The target is a bacterial oxidoreductase of the Gfo/Idh/MocA family, or one domain of it: MTLRWGIIGCGDVAERKGGPAIWGVKGSELVAVMRRDATKAEDFARRHGARRWYTKAEELLADPEVNAVYVATPPYLHHHYTVKAAEAGKHVMCEKPMAMNVQQCREMITACKEKGVFFRK

The starting design is an 85-residue minibinder: DNDEMIEAWFRFLKEYARVNFGGIIPDTPENARLKKALDEFLERIEKAIDELENGETVSLDRQEELMDMFFYLAQGSASIQPAPQ

Modelled complex:
Amino acid sequence: MTLRWGIIGCGDVAERKGGPAIWGVKGSELVAVMRRDATKAEDFARRHGARRWYTKAEELLADPEVNAVYVATPPYLHHHYTVKAAEAGKHVMCEKPMAMNVQQCREMITACKEKGVFFRK
Amino acid sequence: DNDEMIEAWFRFLKEYARVNFGGIIPDTPENARLKKALDEFLERIEKAIDELENGETVSLDRQEELMDMFFYLAQGSASIQPAPQ
Repeated sequence: MTLRWGIIGCGDVAERKGGPAIWGVKGSELVAVMRRDATKAEDFARRHGARRWYTKAEELLADPEVNAVYVATPPYLHHHYTVKAAEAGKHVMCEKPMAMNVQQCREMITACKEKGVFFRK
Repeated sequence: DNDEMIEAWFRFLKEYARVNFGGIIPDTPENARLKKALDEFLERIEKAIDELENGETVSLDRQEELMDMFFYLAQGSASIQPAPQ
């Protein structure tokens, strides 16, 4: 698959919003999911056919099969995970709101541009 | 640019918009502008996807225009329906 997605924050928002656009379209597949609660991460992976689950975002970002990341955590974590994903060379889709303030939004945009990766929201 | 990657990215954005903007914008006079923008976005991104499938390229200007339209829709839709977790 051309886009091999990892979900950081695999909860209800991911399942209802970005998930269908990952597992329901040509050219995308779900490879990995992350949530701090191991039971919920494993359950999400089983229900939606992810190959792996993690309890730490760093592990997901180190996964060489993941080339795109969907960030669906609470908003205060959007900046942190978007920048980390961009630094790891992954394309990024981040749920709204993008960040807590304008400065964080600028840093997220800059990090993605510097790495030549796609970024939305 | 990797046209296969761009096609896959556009397919993701199209479906995301269809599910998350198309399903929540009420068909009311207050939302007419946003609803028209959604219809236009879906039409234009589908055309871009078709061109990529046929081996054509999509200019950086068109890619940026599509991304700006997507962002406009995302901002407008956020004020209508929150996404609780």

The binder's first helix lies across a hydrophobic patch formed by the target's L3, W5, A21, I22, M93 and F118, bordered by the charged K17, K26 and E95. All structures and binding effects here come from computer prediction, not laboratory measurement. Each step makes substitutions in the working design, the best binder so far.

## Positions 4 and 11

Assume E4→V and R11→N are introduced. Is binding predicted to drop? Yes, sharply. Both sit on helix 1, where E4 only grazes the target. R11 rests against the target's K26 despite their like charges, while the shorter asparagine hardly reaches it. That packing may be worth more than the repulsion costs, though either substitution could be responsible.

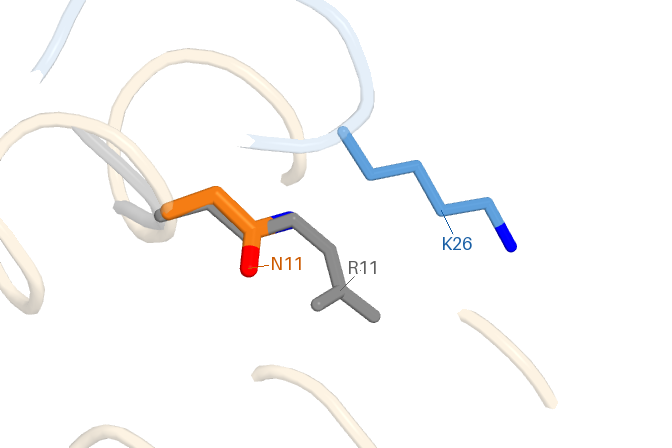
R11→N beside the target's K26, with the old side chain gray, the new one orange and target residues blue. These views use one predicted model apiece and draw its polar contacts as dashes; the text counts only contacts that most of the models share.

## Positions 8 and 12

True or false: A8→G with F12→V makes a weaker binder. True, it is predicted to be much weaker. On helix 1, F12 nestles among the target's W5, A21, I22 and M93, and valine keeps only W5 and M93. Glycine gives up most of A8's contact with the target's T2, L3 and G27. Both probably leave gaps, and glycine also tends to destabilize helices.

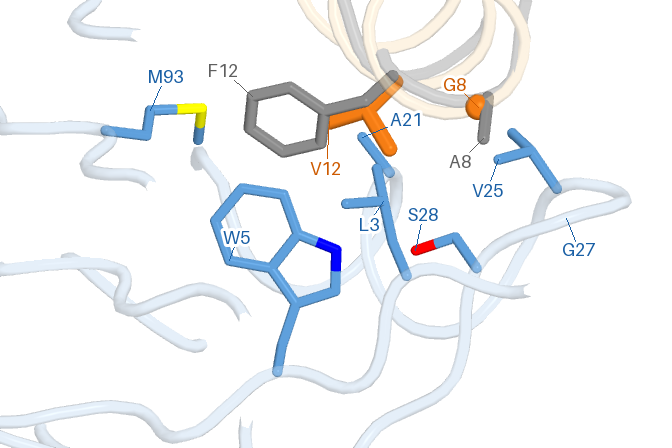
F12→V and A8→G with the target's L3, W5, A21, G27 and M93.

## Positions 15 and 83

Are E15→L and A83→V likely to hurt the interaction? Yes, the prediction is that they do. Leucine on helix 1 keeps E15's contacts with the target's A21 and V25 and adds G24, while loop position 83 makes no lasting contact either way. The contacts do not explain the loss.

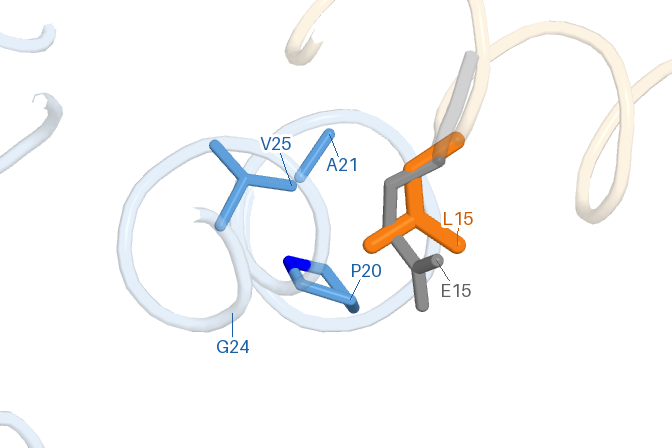
E15→L near the target's P20, A21, G24 and V25.

## Positions 9 and 57

Do W9→F and T57→E improve or worsen binding? They are predicted to worsen it. W9, on helix 1, spans the target's L3, W5 and F118. Phenylalanine keeps F118 and touches R120 but loses the other two, suggesting that one ring is too small here. Loop position 57 stays clear of the target.

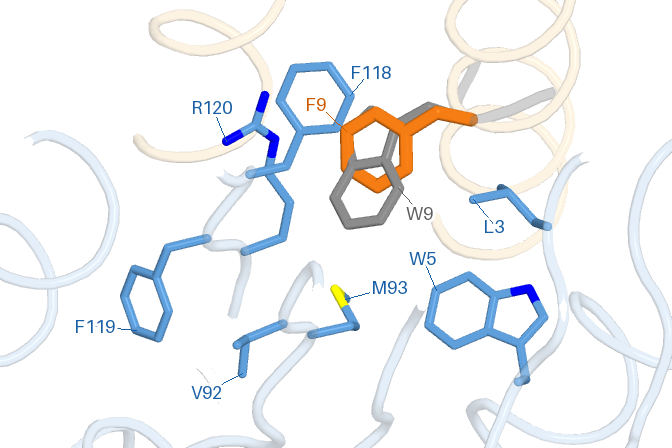
W9→F with the target's L3, W5, F118 and R120.

## Positions 8 and 11

How would A8→E and R11→E change engagement with the target? They are predicted to weaken it greatly, leaving no reliable bound structure. A glutamate at 11 could in principle attract the target's K26. But A8 fits closely against the target's T2, L3 and G27, where a larger, charged side chain may have no room.

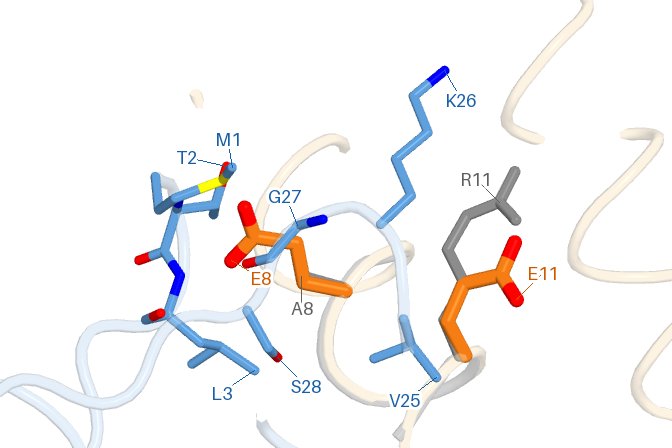
A8→E and R11→E laid onto the earlier pose, near the target's T2, L3, K26 and G27.

## Positions 25 and 82

Suppose I25→L and P82→F are made. Does predicted binding fall? No, it rises, and both are carried forward. Neither loop position touches the target consistently before or after, so contacts offer no explanation. Replacing proline may free the binder's tail to take other shapes, but that is conjecture.

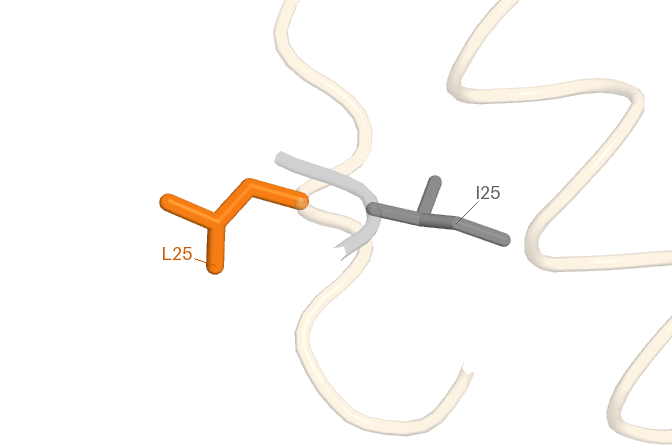
I25→L, with the earlier binder laid onto the variant's pose and no target residue near enough to draw.

## Positions 12 and 77

True or false: F12→L with S77→K weakens binding. True, by a wide predicted margin, and the binder has no dependable placement. Leucine, like valine earlier, may fail to fill the space F12 occupies among the target's W5, A21, I22 and M93. The loop lysine could also be repelled by the target's K96, which S77 just brushes.

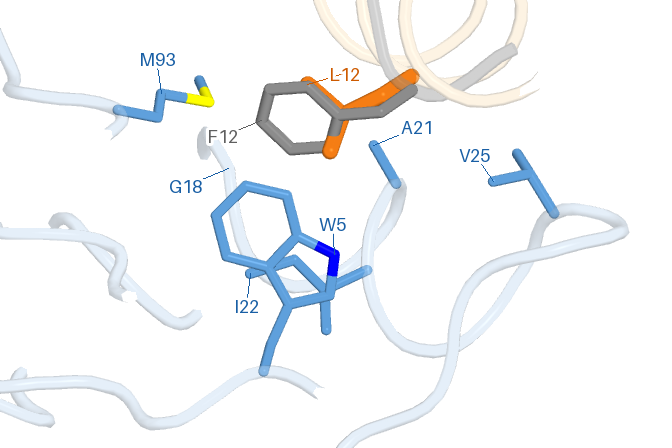
F12→L among the target's W5, A21, I22 and M93.

## Positions 15 and 20

Would E15→V and N20→R hurt the interaction? Yes, they are expected to hurt it badly, and no convincing complex emerges. N20, on helix 1, hydrogen-bonds to the backbone of the target's K17, and arginine would bring positive charge beside that lysine. Valine suits a helix less well than E15 and may not reproduce its packing on the target's A21 and V25.

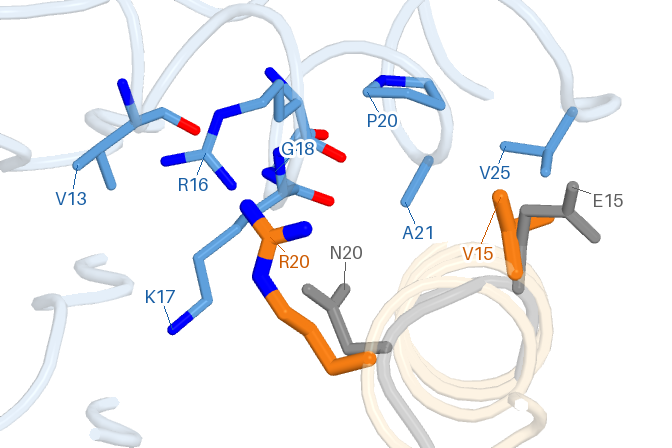
E15→V and N20→R laid onto the earlier pose, near the target's R16, K17, A21 and V25.

## Positions 15 and 20 again

Can you tell me whether E15→D and N20→H improve or worsen binding? They worsen it greatly in the prediction, again with no trustworthy arrangement. Aspartate keeps E15's charge with less reach, and histidine stays polar but may not fit N20's hydrogen bond to the target's K17. Shape seems to matter here, though the two positions' effects cannot be separated.

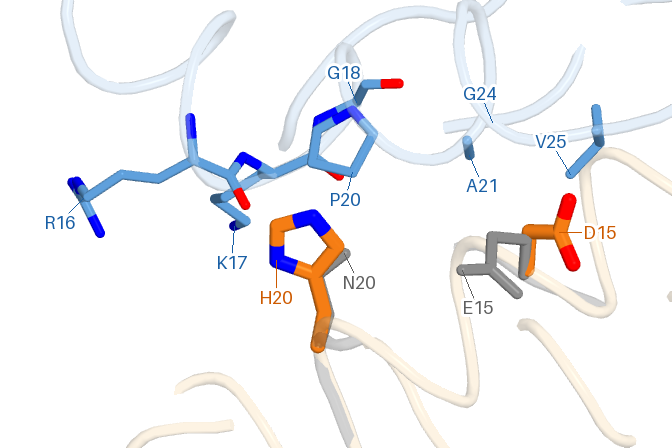
N20→H and E15→D laid onto the earlier pose, near the target's K17, P20, A21 and V25.

## Positions 13 and 53

How would L13→E and E53→D change engagement? They leave predicted engagement about the same, and neither is kept. L13, on helix 1, has no regular target contact, whereas glutamate forms a salt bridge with the target's R120. On helix 2, aspartate loses E53's faint contact with the target's K26. The new charge pair may only repay the cost of shedding water.

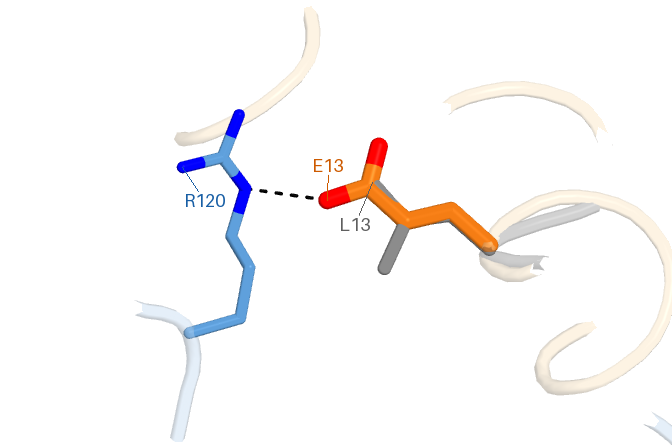
L13→E beside the target's R120.

## Positions 4 and 19

Assume E4→Y and V19→E are introduced. Is binding predicted to drop? Yes, steeply, and the binder's position becomes uncertain. Both original residues lie on helix 1 and touch the target only lightly, E4 at T2 and V19 at R16, K17 and P20. Glutamate would seem to suit those basic neighbors, so the contacts give no clear reason.

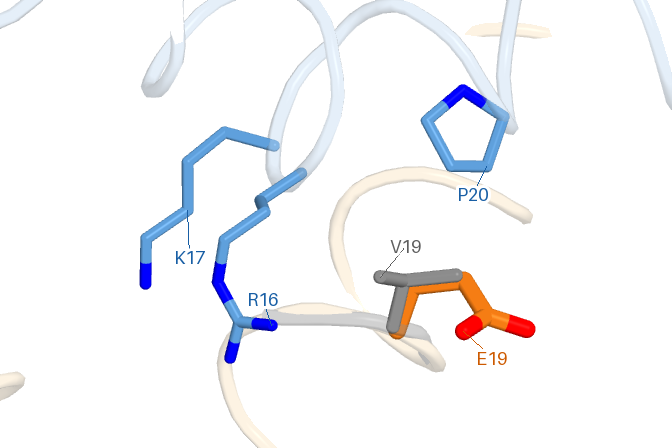
V19→E near the target's R16, K17 and P20.

## Positions 5 and 53

True or false: M5→S with E53→F makes a weaker binder. True, far weaker by prediction, with no credible binding mode. M5, early in helix 1, lies against the target's T2, L3, H91 and F118, a surface that small, polar serine probably cannot cover. Phenylalanine also removes a negative charge near the target's K26.

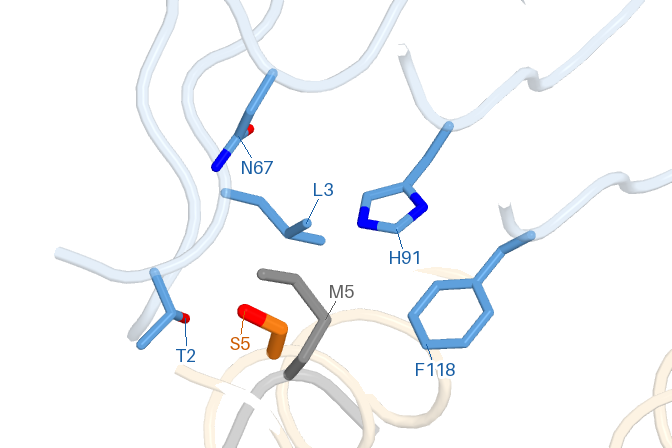
M5→S with the target's T2, L3, H91 and F118.

## Positions 16 and 67

Could you say whether Y16→H and M67→Y are likely to hurt? Yes, the predicted harm is large. Y16, on helix 1, contacts the target's K17, G18, M93 and E95, and hydrogen-bonds to E95. The shorter histidine retains only M93. Position 67, on helix 3, touches the target's R120 either way, making Y16→H the likelier cause.

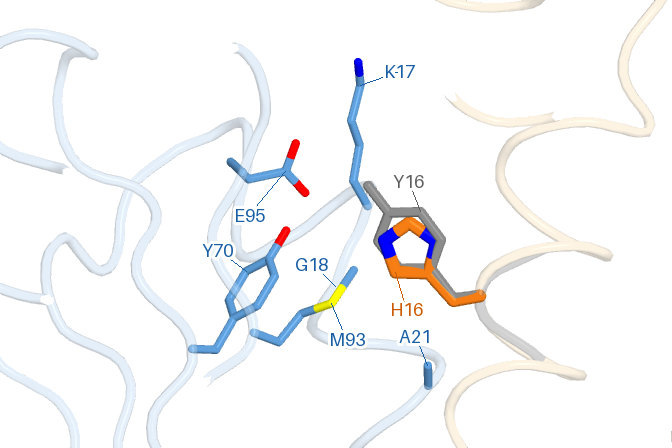
Y16→H with the target's K17, G18, M93 and E95.

## Positions 5 and 11

Do M5→S and R11→Y improve or worsen binding? They worsen predicted binding severely, and no placement is well supported. Tyrosine replaces the flexible arginine that lies along the target's K26. Serine at 5 has now fared badly with two different partners, which suggests that M5's bulk against the target's L3 and F118 is missed.

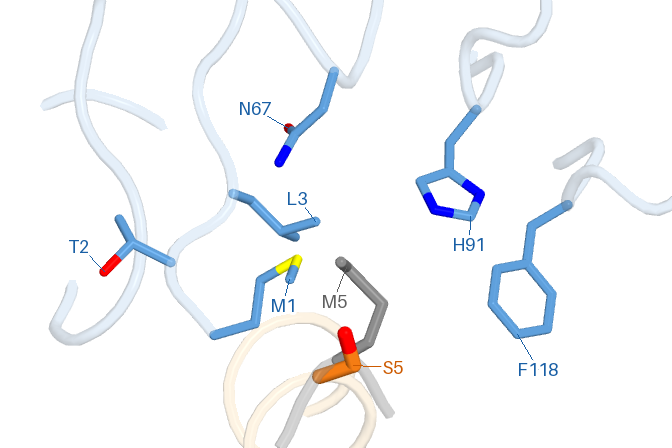
M5→S near the target's M1, L3, H91 and F118.

## Positions 9 and 16

How would W9→V and Y16→M change engagement? They weaken modelled engagement greatly. In the working design W9 reaches the target's L3, W5, H91, F118 and R120, but valine reaches only L3. Methionine trades all of Y16's contacts, including its hydrogen bond to the target's E95, for one with A21. Hydrophobicity alone apparently cannot replace these large rings.

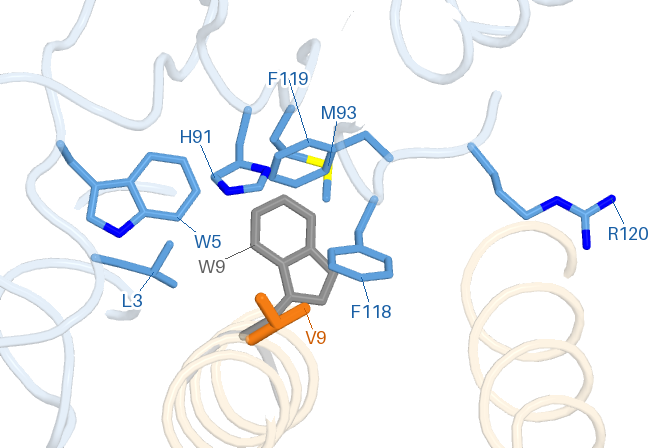
W9→V with the target's L3, W5, H91, F118 and R120.

## Positions 74 and 78

Suppose A74→Y and A78→W are made. Is binding predicted to drop? Yes, it falls. On helix 3, tyrosine packs against the target's K96 and, like A74, has a hydrogen bond with it. In the binder's short strand, tryptophan loses A78's contact with that lysine and finds no other, perhaps because it is too bulky to settle there.

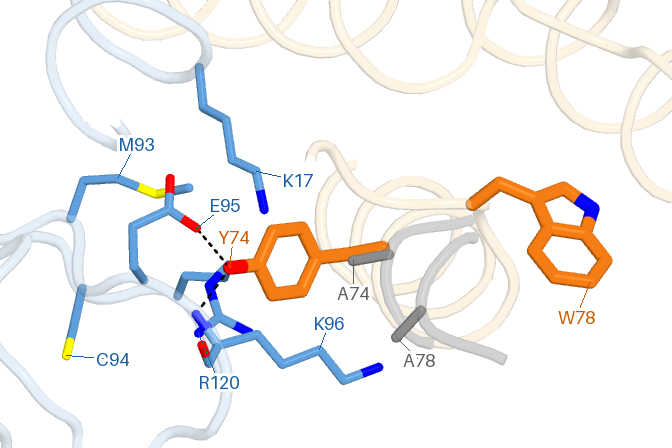
A74→Y and A78→W near the target's M93, E95 and K96.

## Positions 5 and 78

True or false: M5→Y with A78→V makes a weaker binder. False, it is predicted to be stronger, and both join the working design. The binder shifts, and Y5 lies on the target's M1 and T2, leaving L3, H91 and F118. V78 moves from the target's K96 to M93 and E95.

The binder's S77 and S79 gain backbone hydrogen bonds with the target's K96 and C94, respectively, though A74's bond to K96 is lost. Valine favors strands and may help this pairing, but neither substitution is tested alone.

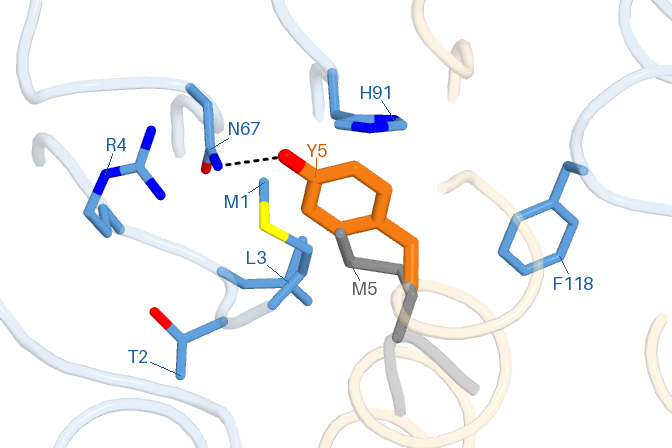
M5→Y with the target's M1, T2, L3, H91 and F118.

## Positions 5 and 44

Are Y5→F and R44→K likely to hurt the interaction? Yes, they are predicted to hurt it greatly. Phenylalanine returns to methionine's old place on the target's T2, L3, H91 and F118. As the binder shifts, S77 loses its bond to the target's K96, and V78 leaves the target's M93. Position 44, on helix 2, makes no contact, so tyrosine's hydroxyl may be what favors the other arrangement.

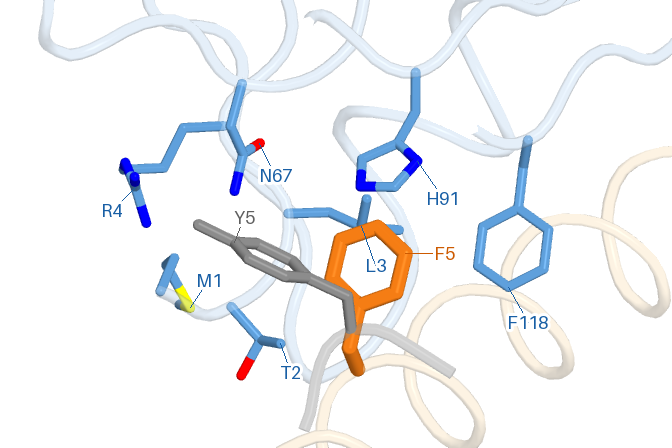
Y5→F with the target's M1, T2, L3, H91 and F118.

## Positions 63 and 82

Do Q63→K and F82→M improve or worsen binding? They are predicted to worsen it. In the working design, F82 now packs against the target's H91, C112 and F118, and Q63, on helix 3, against the target's F119. Neither replacement holds a contact. The binder shifts and loses the backbone bonds at S77 and S79, suggesting that one or both original side chains help hold the strand in place.

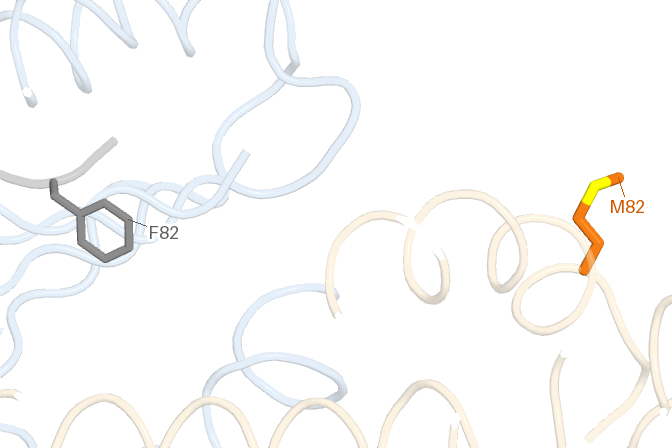
F82→M, with the earlier binder laid onto the variant's pose and no target residue near enough to draw.

## What this target wants

The best design carries M5→Y, I25→L, A78→V and P82→F. It is predicted to bind far better than the start, with a confidently modelled interface: DNDEYIEAWFRFLKEYARVNFGGILPDTPENARLKKALDEFLERIEKAIDELENGETVSLDRQEELMDMFFYLAQGSVSIQFAPQ

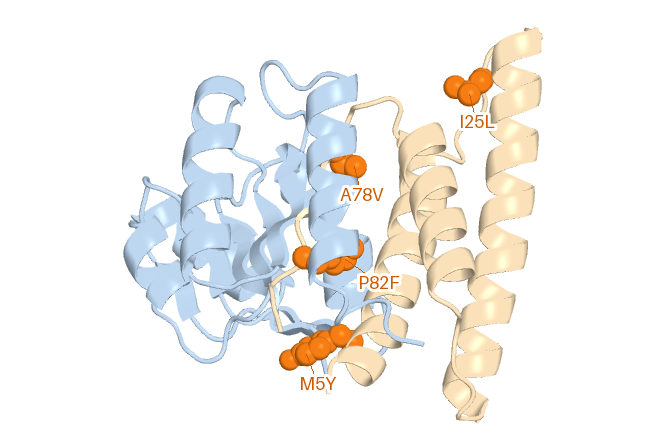
The whole final complex, with the target pale blue, the binder pale orange and side chains that differ from the start as orange spheres.

Because substitutions come in pairs, preferences at single positions are inferences. On helix 1, the predictions favor three large aromatics: W9 over the target's L3, W5, H91 and F118; F12 among its W5, A21, I22 and M93; and Y16 hydrogen-bonded to its E95. Around them they favor tyrosine at 5, a small alanine at 8, and the original R11, E15 and N20.

They also favor a binder strand whose backbone, at S77, S79 and Q81, pairs with the target's K96, C94 and V92. Compact, hydrophobic V78 and aromatic F82 pack alongside, while L60, Q63 and M67 on helix 3 meet the target's F119.

The predictions argue against shrinking the aromatic anchors, putting serine or phenylalanine at 5, crowding 8 or 78, and counting on an opposite charge at the rim to improve binding by itself.